Target, an ankyrin repeat domain-containing protein from Gammaproteobacteria: MNKTVKSEKKKGAERRQPSVTDEWWSDERIRTFLSLESSAHDAPDFHILSKAYRGMVPEAFARFINFFVADGRNINEKNYHGETILKIVSEHKNSGEYAEILKQAGAEK

Starting minibinder: GTLTVELDGADKDQTFMAIFLGADAALDALLEEGLEEASVELLINGKTYRVTHEREDDELFSTISMDGESVRYEINYDDAPIDPKYIDAFIQ

All structures and binding effects described here come from computation, and none is an experimental observation.

## Variant 1: F20Y

Problem. Binder F20, in helix 1, rests against target F33, K51, R54 and G55. What does F20Y do?

Solution. The replacement is predicted to diminish binding, so F20 stays. The binder shifts, and the tyrosine keeps F33 and G55 but gives up R54 and trades packing against K51 for a hydrogen bond to its backbone. That bond probably fails to repay the lost nonpolar contact.

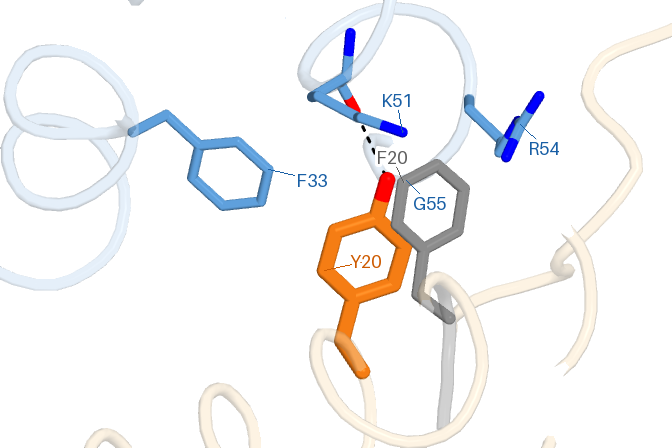
F20Y near target F33, K51, R54 and G55, with the old side chain gray, the new one orange and target residues blue. Throughout, dashed lines are the polar contacts of just the one model drawn; the description keeps to bonds found in a majority of the models.

## Variant 2: L21D + K85L

Problem. Binder L21, in helix 1, touches target L36 and K51, while K85, in helix 2, has no lasting partner. How does L21D + K85L fare?

Solution. It underperforms in silico and is dropped. In an altered pose, D21 forms a salt bridge with target K51 but leaves L36, and L85 only grazes target E23. Losing a leucine-to-leucine contact is a plausible cost, though the replacements are not tested separately.

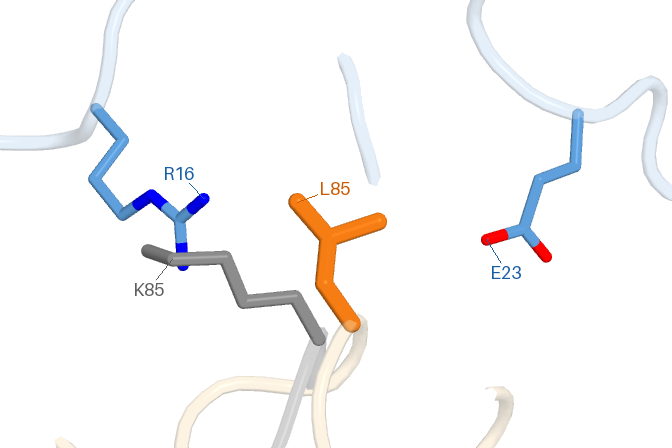
K85L near target R16 and E23, with the old binder laid onto the new pose.

## Variant 3: Y77P

Problem. Binder Y77 lies in a loop and makes no consistent contact with the target. Does Y77P matter?

Solution. The modelled interface improves, making this the best design so far. P77 merely brushes target H92, too little to explain the gain. Proline restricts the backbone, so it may steady the loop.

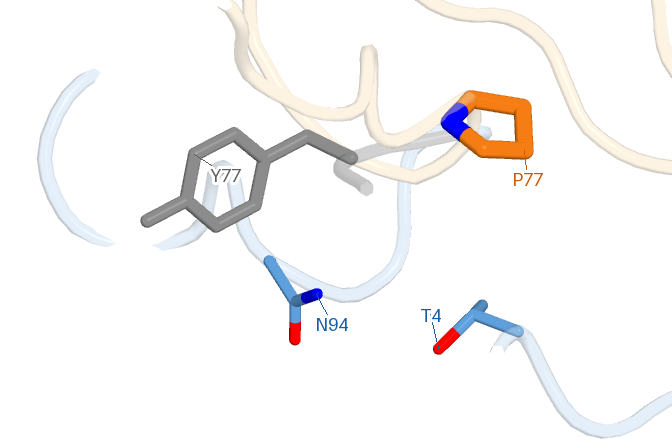
Y77P with target T4 and N94.

## Variant 4: E56Y + D88T

Problem. Binder E56, in strand 3, has no regular target partner. D88, in helix 2, forms a salt bridge with target R29 and lies against the like-charged E23. What follows from E56Y + D88T?

Solution. The pair is expected to reduce affinity sharply and is discarded. The variant cannot be placed reliably on the target. Threonine lacks the charge to pair with R29, which makes D88T a suspect, but E56Y could also contribute.

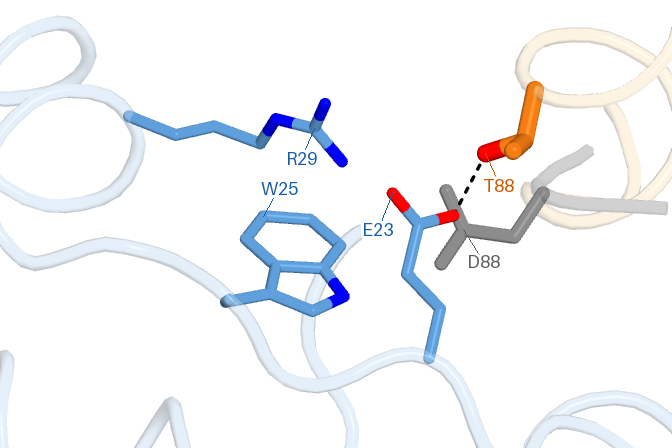
D88T with target E23, W25 and R29.

## Variant 5: F16R + E59S

Problem. Binder F16, in helix 1, nestles against target W25, R29 and F33. E59, in strand 4, skims target N2 and K3. What is the effect of F16R + E59S?

Solution. Together they are predicted to boost binding, and both join Y77P in the best design so far. The binder repositions, and its new arginine forms a salt bridge with target E23 while still touching R29, despite their like charges. S59 has no persistent contact. Elsewhere, binder G68 and E69 engage the target's own R16, through a backbone hydrogen bond and a salt bridge respectively, and binder D13 loses its bridge to target R29. The new polar pairings may outweigh the lost aromatic packing, but neither replacement can take sole credit.

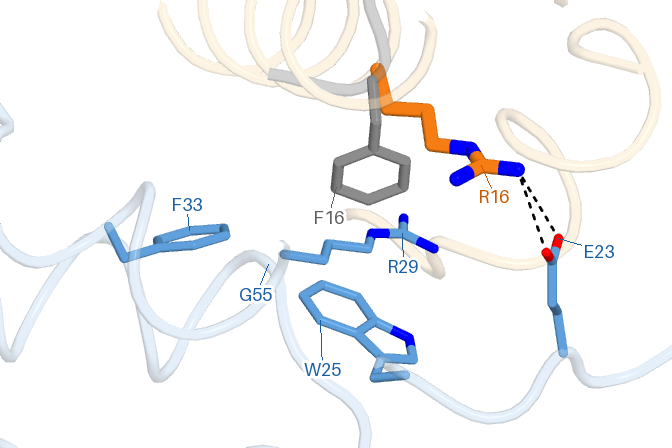
F16R with target E23, W25, R29, F33 and G55.

## Variant 6: D78A

Problem. Binder loop residue D78 leans on target H92 and hydrogen-bonds to it through its own backbone. What happens with D78A?

Solution. The replacement is predicted to be harmless, but offers no gain and is not kept. Alanine preserves the backbone bond, which suggests that the aspartate side chain adds little. Binder E69 also loses its salt bridge to target R16 without evident cost.

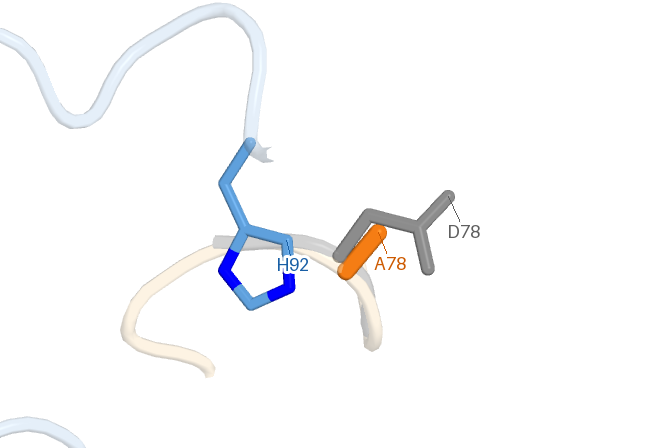
D78A beside target H92.

## Variant 7: A80Q + A89R

Problem. Binder loop residue A80 touches target Y53 and Y98, with its backbone hydrogen-bonded to Y53. A89, in helix 2, sits against target P18 and V20. How does A80Q + A89R compare?

Solution. The modelled interface deteriorates, and both alanines stay. Q80 hydrogen-bonds to target Y98 and the M56 backbone, but R89 finds no stable partner. The binder moves, breaking the bridge from its R16 to target E23 and the backbone bond from its G68 to target R16. One or both longer side chains may fit poorly where alanine allows a close approach.

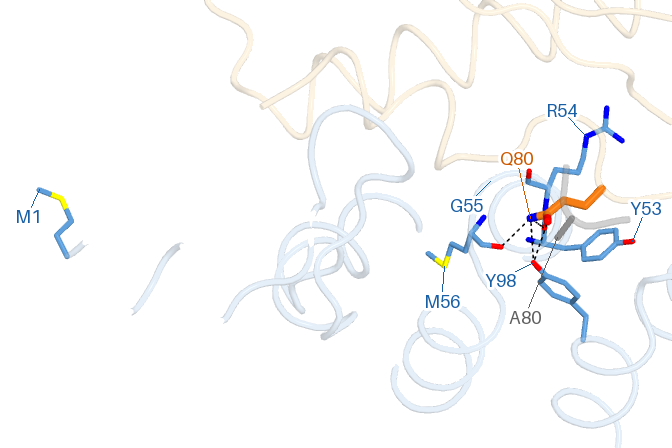
A80Q with target M1, Y53, R54, G55, M56 and Y98.

## Variant 8: D13E

Problem. Binder D13, in helix 1, now touches target R29 without a salt bridge. What does D13E change?

Solution. Predicted affinity is essentially unchanged, so D13 remains. The longer glutamate forms a salt bridge with R29, while the one between binder E69 and target R16 disappears. The two may cancel, or both may be worth little.

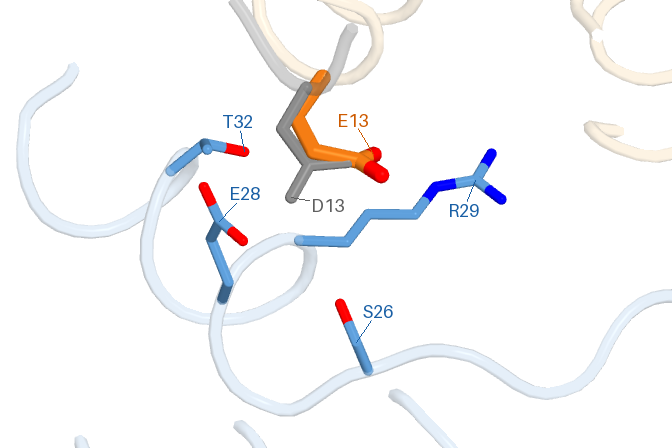
D13E with target S26, E28, R29 and T32.

## Variant 9: P81I

Problem. Binder P81, in the loop before helix 2, lies against target R54. How does P81I perform?

Solution. It outperforms the best design so far in silico and takes its place. Isoleucine contacts target Y53 as well as R54, and its branched nonpolar side chain probably covers the aromatic ring and the arginine's hydrocarbon stem better. As the binder settles differently, its D28 gains a salt bridge to target K51, its D24 takes over from L21 in packing against K51, and its D79 moves from target N94 to H92.

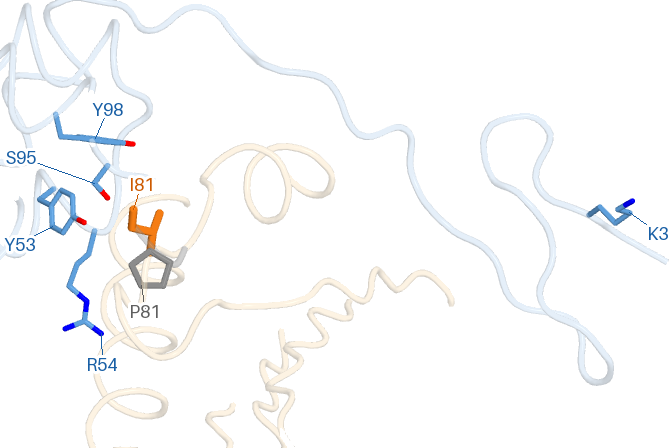
P81I with target K3, Y53, R54, S95 and Y98.

## Variant 10: D88L

Problem. Binder D88 still pairs with target R29, close to the negative charge of E23. What does D88L do?

Solution. This replacement is predicted to be very harmful and is rejected. Leucine turns to target V20 and W24 in a changed pose, and binder R16 loses both E23 and R29. Binder D13 picks up a bridge to R29, without rescuing the design. The likely lesson, consistent with E56Y + D88T, is that the salt bridge from position 88 helps hold the binder in register.

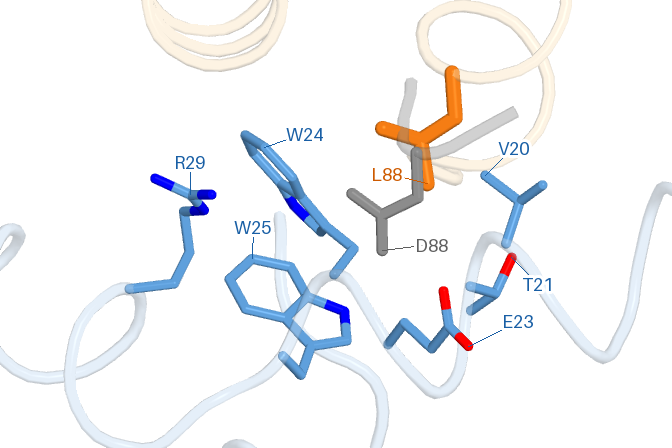
D88L with target V20, T21, E23, W24, W25 and R29.

## Variant 11: I82E

Problem. Binder loop residue I82 makes a backbone-to-backbone hydrogen bond with target R54. What comes of I82E?

Solution. Binding is predicted to diminish greatly, and I82 stays. No trustworthy bound arrangement emerges. Glutamate could make the same backbone bond, so that contact does not explain the result. The isoleucine may instead support the loop from within the binder.

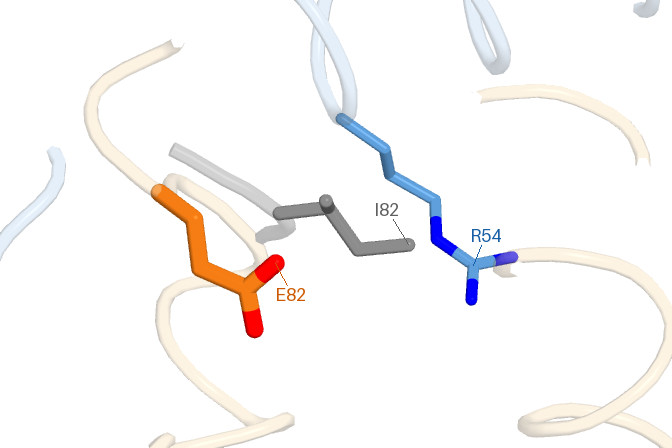
I82E near target R54, with the variant laid onto the earlier design's pose.

## Variant 12: D13H

Problem. Binder D13 remains in contact with target R29. How does D13H fare?

Solution. It is expected to reduce affinity and is set aside. Histidine hydrogen-bonds to target S26 and touches E28 and R29, but the binder is displaced and its R16 loses the bridge to target E23. Since glutamate is tolerated here, an acidic side chain probably suits the neighborhood of R29 better than a mostly neutral ring.

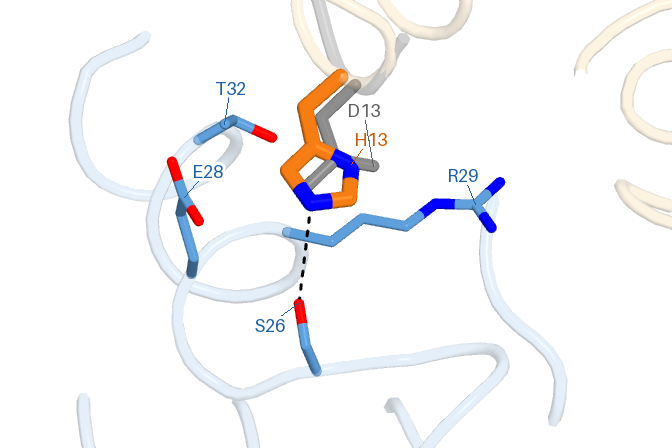
D13H with target S26, E28, R29 and T32.

## Variant 13: F20L + F90L

Problem. Binder F20 sits among target F33, K51, R54 and G55, and F90, in helix 2, covers target P18. What is the result of F20L + F90L?

Solution. The modelled interface deteriorates severely, and neither replacement is kept. The binder's placement becomes too uncertain to read contacts from. Leucine may underfill the site of F20, already sensitive to tyrosine, but this pair alone cannot assign the blame.

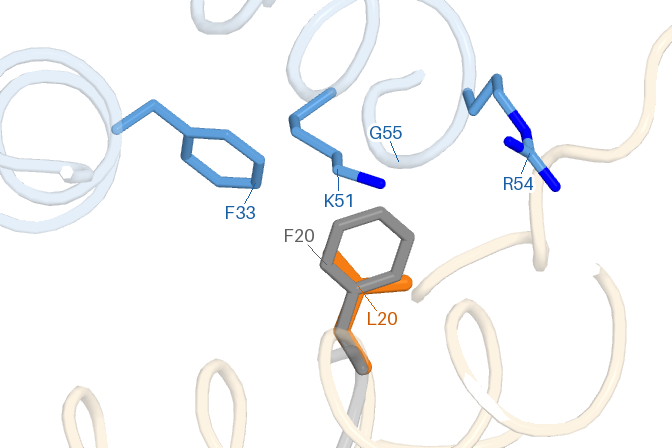
F20L near target F33, K51, R54 and G55, with the variant laid onto the earlier design's pose.

## Variant 14: F90I

Problem. Binder F90 has target P18 as its partner. What does F90I do on its own?

Solution. The variant performs about equally in silico, and F90 is retained. Isoleucine makes only glancing contact with P18, so an aromatic ring seems unnecessary. This points toward F20L as the main problem in the previous pair, although leucine and isoleucine need not behave alike.

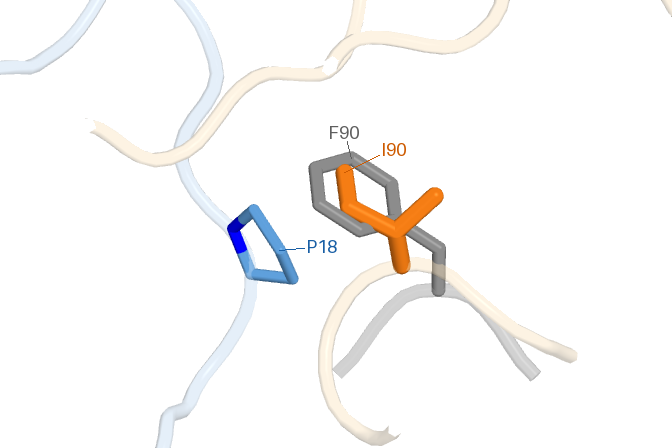
F90I beside target P18.

## Variant 15: D78S + A80Y

Problem. The backbones of binder loop residues D78 and A80 now hydrogen-bond to target H92 and R54, respectively. How does D78S + A80Y compare?

Solution. The combination underperforms in silico and is not carried forward. Y80 keeps the bond to R54, whereas S78 loses its bond and only skims target H92 and N94. Because D78A is tolerated, the bulky tyrosine may be disturbing the loop, though serine could be responsible.

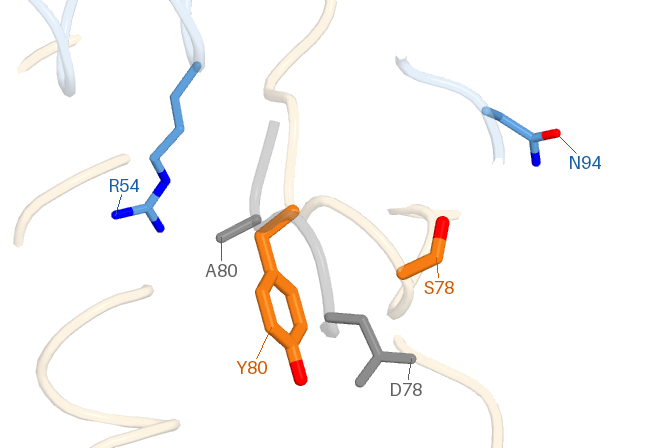
D78S + A80Y with target R54 and N94.

## Variant 16: F90K

Problem. Binder F90 still lies over target P18. What is the effect of F90K?

Solution. Lysine is predicted to be harmful, so F90 stays. K90 holds no lasting contact, binder A89 leaves target P18, and binder E69 and S70 lose their packing and backbone hydrogen bond, respectively, with target R16. Given the tolerance for isoleucine, this position probably needs nonpolar character to keep that target loop in place.

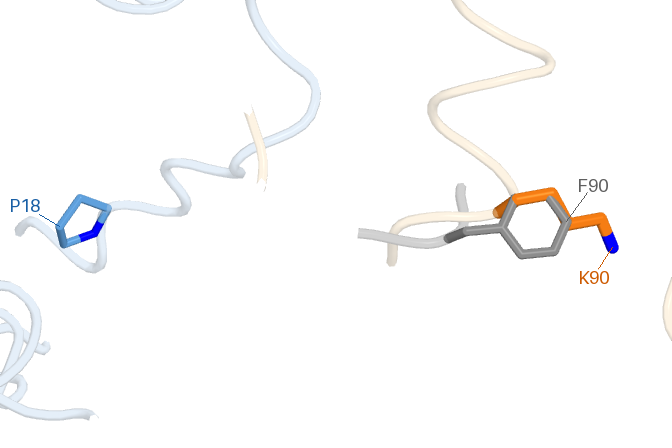
F90K beside target P18.

## Variant 17: E69N + D79F

Problem. Binder E69, in strand 5, touches target R16 and P18, and loop residue D79 touches target H92. What happens with E69N + D79F?

Solution. The pair is expected to reduce affinity substantially and is dropped. N69 disengages, while F79 reaches target Y53, N94, S95 and Y98. In the rearranged complex, the target's K51 loses its bridge to binder D28, R54 its bond to binder A80, and Y53 its contact with binder I81. The phenylalanine may compete with I81 for Y53, but its effect cannot be separated from that of E69N.

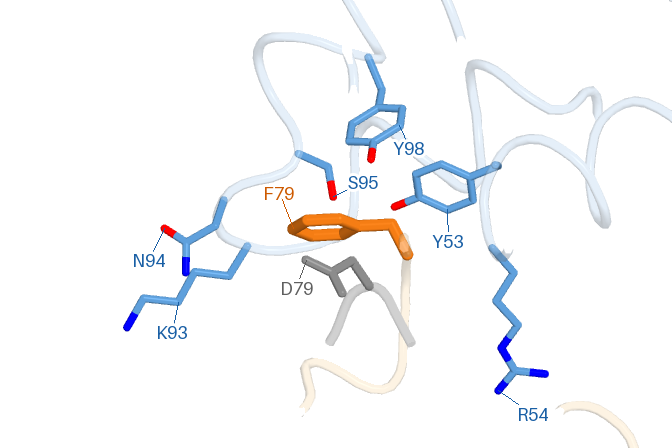
D79F near target Y53, R54, K93, N94, S95 and Y98, with the old binder laid onto the new pose.

## What the target wants

The best design overall carries F16R + E59S + Y77P + P81I: GTLTVELDGADKDQTRMAIFLGADAALDALLEEGLEEASVELLINGKTYRVTHEREDDSLFSTISMDGESVRYEINPDDAIIDPKYIDAFIQ

It far outperforms the starting design in silico, and its interface is predicted with confidence.

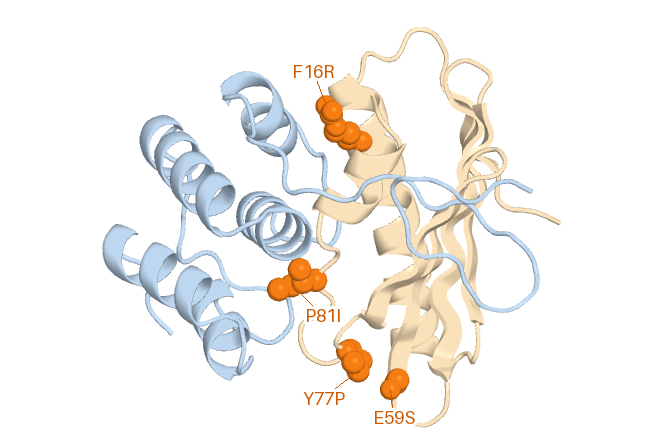
The final complex, with the target pale blue, the binder pale orange and side chains that differ from the start as orange spheres.

On binder helix 1, the predictions favor a nonpolar patch flanked by charges. M17, F20 and L21 cover target F33 and L36 between them, with phenylalanine preferred at 20. D24 and D28 pair with target K51 and R54, although they and M17 are never varied. Position 13 accepts either acid beside target R29, and arginine at 16, tested only with E59S, reaches target E23.

In the binder's loop, the predictions favor proline at 77 and isoleucine at 81 and 82, with backbone hydrogen bonds to target H92 and R54. On helix 2, they favor aspartate at 88 facing target R29 and a nonpolar residue at 90 beside target P18. Alanine at 80 and 89 and glutamate at 69 look safest, on evidence from paired replacements only.

The predictions disfavor removing the charge at 88, adding one at 82 or 90, and probably crowding 79 or 80 with large side chains. New contacts often fail to help when they displace existing ones.